The target was a DUF2293 domain-containing protein from Alphaproteobacteria.

Target sequence: MNRRETVEDQLRRLAPAIPRFDLGAVADHALASRGLQTASPDKAAWLSLVAYVRHVYTGYEDLLADGYGAEAARHFCRDQINGVLAGWGCRRTVGESEDDEQNAGQRP

Starting minibinder sequence: SGIDQLEAILKVLSENIKILIKILTEYPENEEISDKADILTRATVAQKFQVLDSLNAGIADPSFIKEKKEFLAEAKKKIKEIQELVAS

The predicted pose of the binder on its target:
């Protein structure tokens, strides 16, 4: 299987009920992101899924625009991210330790 | 400035994604509407992440900004077409 197919398979395992259009958009991000291209497919799938939900389905960008630091904004949106993931059947959650390590510096 | 322009572009991309996802949620059975909205949503999300990467790097290349503005102009036409299909 090519890398896209492998990432999509990982996403379906992570989030069995993810809508088709969200799946496609997450996979697009995983393959296009320079920081994720060298990651293992399962790491790329997870990190792209979390980043996608954060930027598309939460108020994260609004908090950044209001002057919150990126780390604080990620912490405030954690429950919103996990709510969306749970709705897609994802049993994995963004935790405090994982939240601190992912997508740091998404905005200056 | 260039950064200010990219932030404005990001705002419009985000607004467009919200409109398109609402359409996809409300009209899942209409293949013409959902196929058009799906294609545009995926393209718009990809553009958004490119802009986020540029903002995160502190880079505001004029040709990149021009490209994003052209994308938004074309996306506006496509969203209007989809909204007209919804209204019909």
């Amino acid at each position: 299987m090519n890398r896209r197919e492998t990432v999509e398979d990982q996403l379906r395992r992570l989030a069995p009920a993810i809508p088709r259009f969200d799946l496609g958009a997450v996979a697009d991000h995983a393959l296009a992101s320079r920081g994720l291209q060298t990651a293992s497919p399962d790491k790329a799938a997870w990190l792209s899924l979390v980043a996608y939900v954060r930027h598309v389905y939460t108020g994260y960008e609004d908090l950044l625009a209001d002057g919150y630091g990126a780390e604080a904004a990620r912490h405030f949106c954690r429950d919103q991210i996990n709510g969306v993931l749970a709705g897609w059947g994802c049993r994995r959650t963004v935790g405090e330790s994982e939240d601190d390590e992912q997508n740091a510096g998404q905005r200056p | 400035s260039g950064i200010d322009q990219l932030e404005a572009i990001l705002k419009v991309l985000s607004e467009n994604i919200k409109i398109l996802i609402k359409i996809l949620t409300e009209y899942p059975e209409n293949e013409e509407i959902s196929d058009k909205a799906d294609i545009l949503t995926r393209a718009t999300v990809a553009q958004k992440f490119q802009v986020l990467d540029s903002l995160n790097a502190g880079i505001a290349d004029p040709s990149f900004i021009k490209e994003k503005k052209e994308f938004l102009a074309e996306a506006k036409k496509k969203i209007k077409e989809i909204q007209e299909l919804v209204a019909s």

Nothing here was measured in the lab: the structures and all effects on binding are a model's predictions.

## Step 1: N56L

Against the target, the N56L form was predicted to perform far worse than the starting design, the first template. N56, on binder helix 2, had hydrogen-bonded to the backbone of target R107. Leucine's side chain cannot do that, which may be why the variant could not be placed reliably.

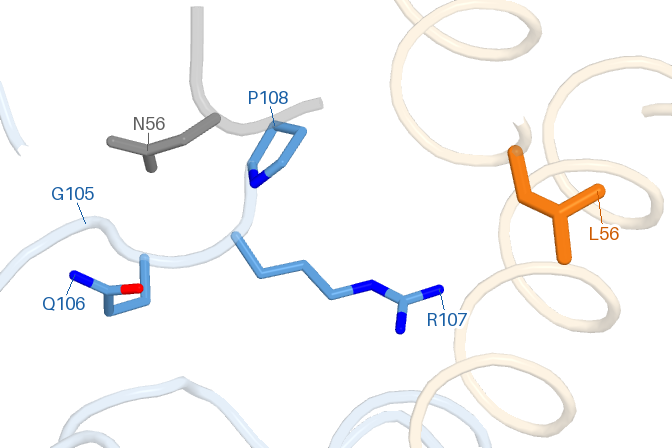
N56L overlaid on the earlier pose near target Q106 and R107, with the old side chain gray, the new one orange and target residues blue. Throughout, dashed lines are the polar contacts of just the one model drawn; the text goes by what most predictions agree on, which may be fewer bonds.

## Step 2: S14M

The predicted consequence of S14M was greatly weakened binding. S14, on binder helix 1, had hydrogen-bonded to target E61, and with methionine no convincing complex emerged. A long, nonpolar side chain was probably a poor neighbor for that carboxylate.

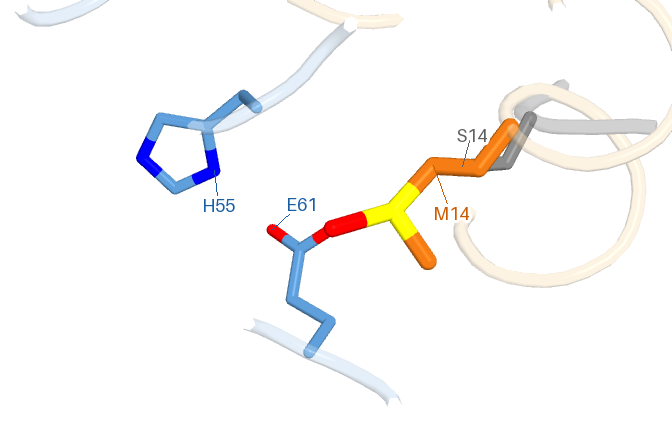
S14M beside target H55 and E61.

## Step 3: R42I

Following R42I, modelled binding was sharply reduced. On helix 2, binder R42 had lain against target G24 and A25 and formed a salt bridge with D28. Isoleucine left the binding mode uncertain, suggesting that arginine's reach and charge pairing outweighed any repulsion from nearby target R4.

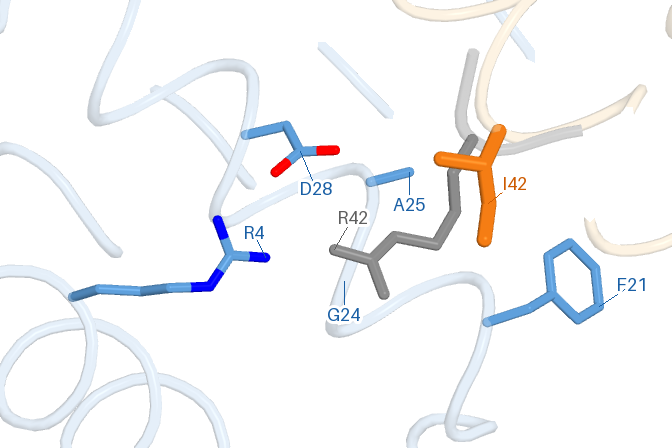
R42I among target R4, G24, A25 and D28.

## Step 4: I39K

The I39K substitution helped predicted binding, and this variant became the template. Neither isoleucine nor lysine at this helix 2 position made a consistent contact with the target, so the contacts did not explain the gain.

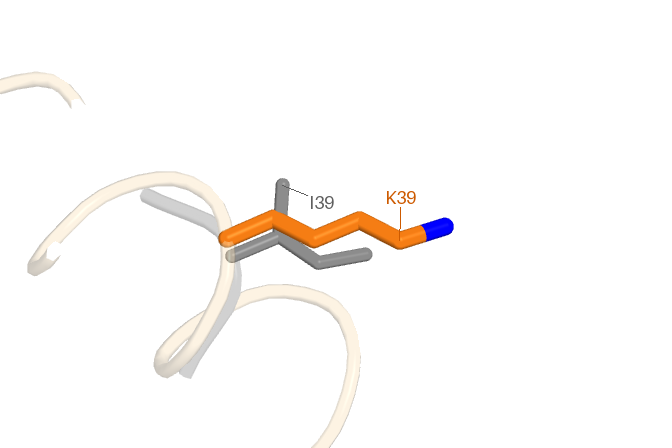
I39K, with no target residue close enough to be drawn.

## Step 5: I17M+K18R+I21V

The I17M+K18R+I21V form performed far worse than the template in the model. On binder helix 1, I17 had grazed target V56, K18 had no lasting partner, and I21 had rested against target F21 and Y57. The variant had no trustworthy placement. Shortening I21 may have loosened the packing against those rings, but no substitution was tested alone.

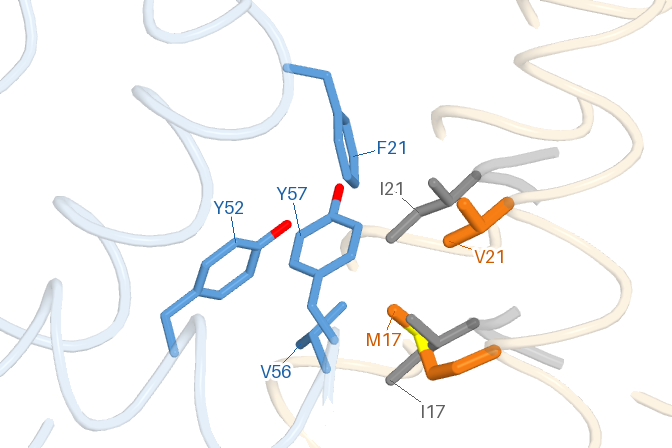
I21V and I17M near target F21, Y52, V56 and Y57.

## Step 6: S14T+D38E+N56D

S14T+D38E+N56D resulted in stronger predicted binding, and all three entered the template. Binder T14 lay against target E61 without serine's hydrogen bond, E38 pressed on target F21 where D38 had only brushed it, and D56 touched target Q106 where N56 had touched R107.

The binder also shifted. Its K18 gained a salt bridge to target D62, while its I21 and T41 met target V56 and F21, respectively. Binder I21 and L24 left target F21, and binder R42 left target A25. All three substitutions preserved polar character, but none could be credited individually.

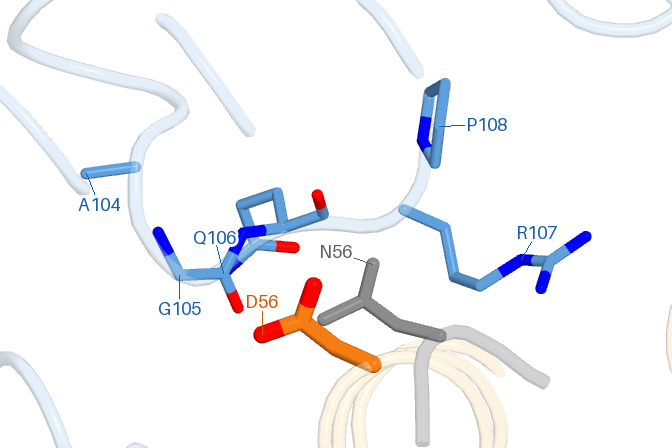
N56D beside target Q106, R107 and P108.

## Step 7: T25Q

Following T25Q, computed binding was essentially unaltered, so the template kept threonine. Binder T25, on helix 1, had no regular target contact, and glutamine only skimmed target Y57, apparently too lightly to matter.

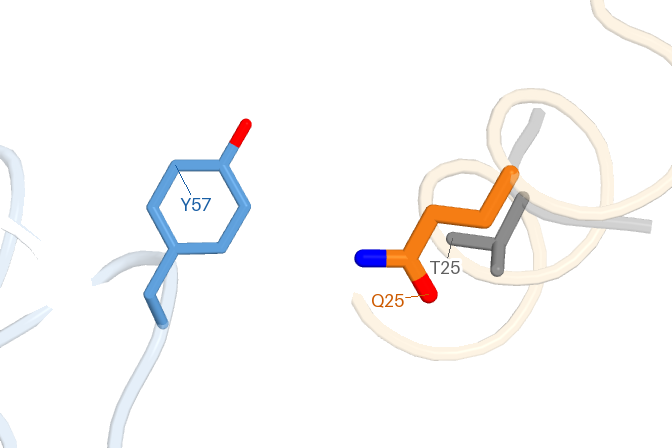
T25Q near target Y57.

## Step 8: K48R

The K48R substitution badly hurt predicted binding. Binder K48, on helix 2, had nestled against target H55 and E61, hydrogen-bonding to the H55 backbone and forming a salt bridge with E61. Arginine kept the charge, yet gave no dependable complex. Its broad guanidinium group may not have fitted where lysine's compact amine did.

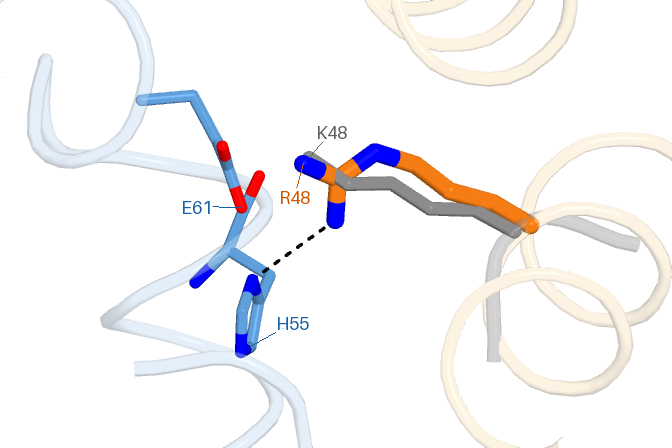
K48R with target H55 and E61.

## Step 9: K48R+F49W+D53K

Against the target, the K48R+F49W+D53K form was computed to perform far worse than the template. Alongside K48 on helix 2, binder F49 had packed among target H29, A51, Y52 and H55, while binder D53 had only glancing contact with target S33, R34 and Q106. The variant's position was unresolved. Since K48R alone had been so damaging, this said little about the other two substitutions.

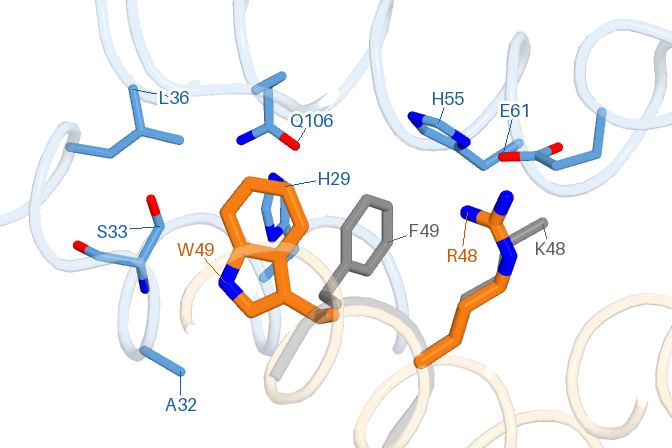
F49W and K48R overlaid on the earlier pose, near target H29, H55 and E61.

## Step 10: T14N+F49N+L55W

The modelled consequence of T14N+F49N+L55W was much weaker binding. Binder T14 had contacted target E61, binder F49 had filled its largely aromatic site, and binder L55, on helix 2, had leaned on target R107. No reliable arrangement was found afterward. Trading the phenyl ring for a small polar amide was a plausible cause, though it was not isolated.

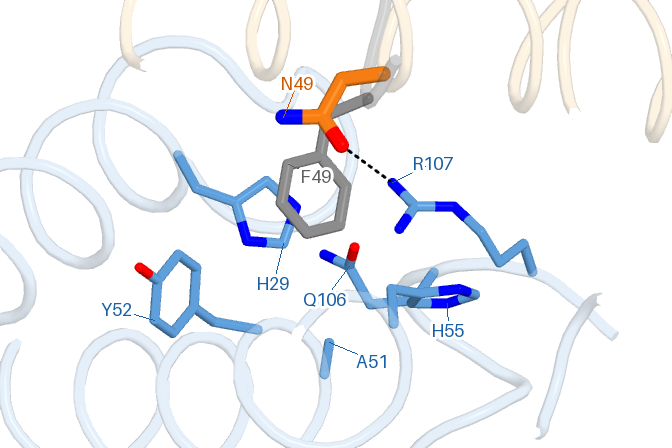
F49N among target H29, A51, Y52 and H55.

## Step 11: T41Y

Following T41Y, predicted binding was enhanced, and the variant became the template. On helix 2, binder T41 had touched only target F21. Tyrosine covered both F21 and A25 and hydrogen-bonded to target Y52, probably filling space that threonine had left open.

Elsewhere, binder L24, E38 and R42 gained packing against target F21, R20 and A25, respectively. Binder K18 lost its salt bridge to target D62, and binder I21 and V45 came away from target V56.

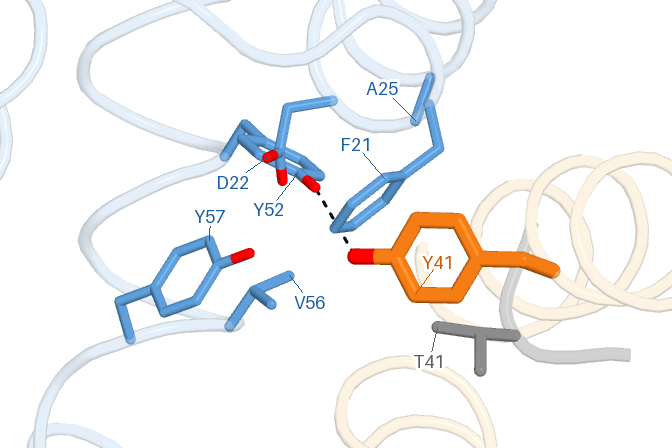
T41Y beside target F21, A25 and Y52.

## Step 12: Y41W

The Y41W substitution severely hurt modelled binding. Tryptophan contacted target F21, D22, Y52 and V56 but gave up A25 and the hydrogen bond. The packing just gained by binder L24, E38 and R42 disappeared, although binder K18 and V45 recovered target D62 and V56. The double ring was probably too bulky to let its neighbors seat well.

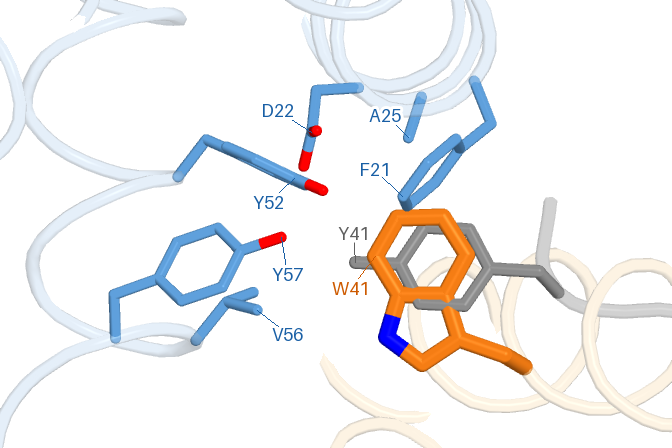
Y41W among target F21, D22, Y52 and V56.

## Step 13: Y41F

The Y41F form was predicted to perform on a par with the template, which retained tyrosine. Phenylalanine sat against target F21, A25 and Y52 without the hydrogen bond, and binder E38 lost its packing against target R20. This suggested that tyrosine's advantage came mainly from its ring, with little owed to the hydroxyl.

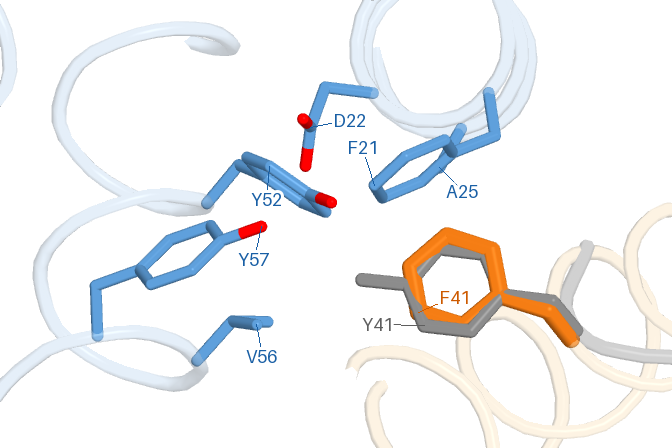
Y41F beside target F21, A25 and Y52.

## Step 14: F49L

F49L resulted in weakened computed binding. Like phenylalanine, leucine reached target H29 and H55, but it lost Y52 and picked up P108, while binder L52 gained contact with target E61. Hydrophobicity alone seemed insufficient here, perhaps because a flat ring fitted better among the target's histidines and tyrosine.

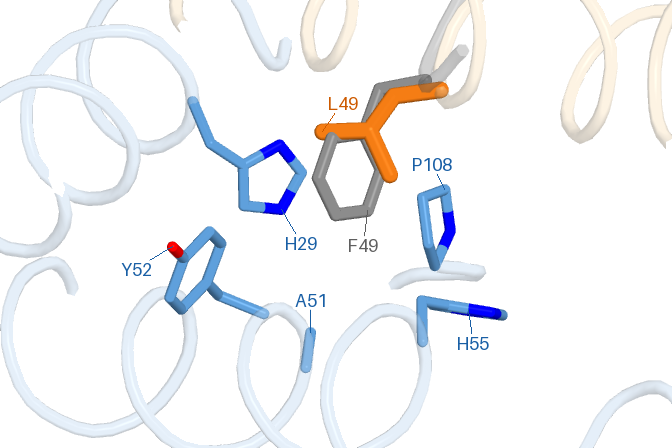
F49L among target H29, Y52, H55 and P108.

## Step 15: K48D

Following K48D, predicted binding was reduced. Aspartate still touched and hydrogen-bonded to target H55, but the salt bridge to target E61 was gone, as was binder E38's packing against target R20. An acid near E61 was presumably unfavorable. Still, the drop was milder than arginine's on an earlier template, hinting that fit mattered as well as charge.

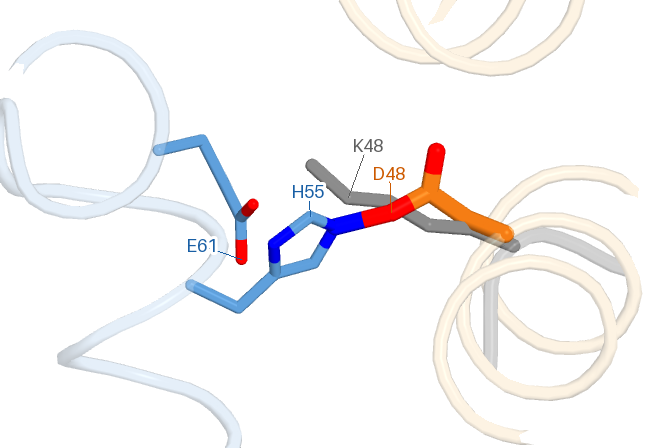
K48D with target H55 and E61.

## Step 16: L52G

The L52G substitution was about neutral for predicted binding and was not carried forward. Binder L52, on helix 2, had rested on target H55, whereas glycine made no persistent contact. That packing appeared dispensable, possibly because binder K48 and F49 also engaged H55.

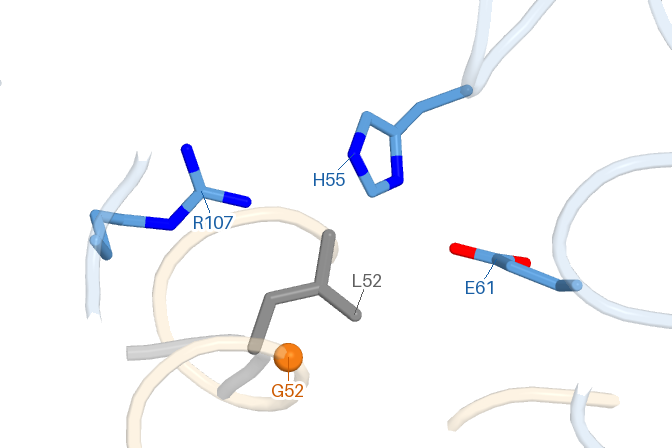
L52G near target H55, E61 and R107.

## The resulting design

The best design came from step 11. It carried S14T+D38E+I39K+T41Y+N56D and was predicted to bind far better than the start, with a confidently modelled interface.

Final sequence: SGIDQLEAILKVLTENIKILIKILTEYPENEEISDKAEKLYRATVAQKFQVLDSLDAGIADPSFIKEKKEFLAEAKKKIKEIQELVAS

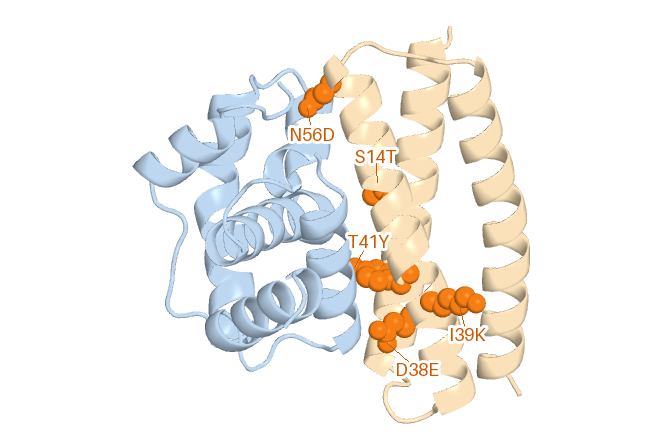
The whole final complex, with the target pale blue, the binder pale orange and side chains that differ from the start as orange spheres.

The predictions favored an interface carried by binder helix 2. Position 41 did best with a single aromatic ring, tyrosine or phenylalanine, against target F21, A25 and Y52, and position 49 with phenylalanine among target H29, Y52 and H55. Two positive charges were favored alongside them: binder R42 for target D28, and binder K48 for target E61 and the H55 backbone.

Supporting contacts, not tested individually, came from binder I21 and L24 on target F21, binder V45 on target A25 and Y52, and the binder acids D35 and E38 paired with target R20. The model also preferred lysine to isoleucine at binder position 39, for no evident reason, and small polar residues at 14 and 56, while tolerating the substitutions tried at 25 and 52.

On the binder, the predictions argued against methionine at 14, leucine at 56, tryptophan at 41, isoleucine at 42, losing the ring at 49, and either arginine or aspartate at 48.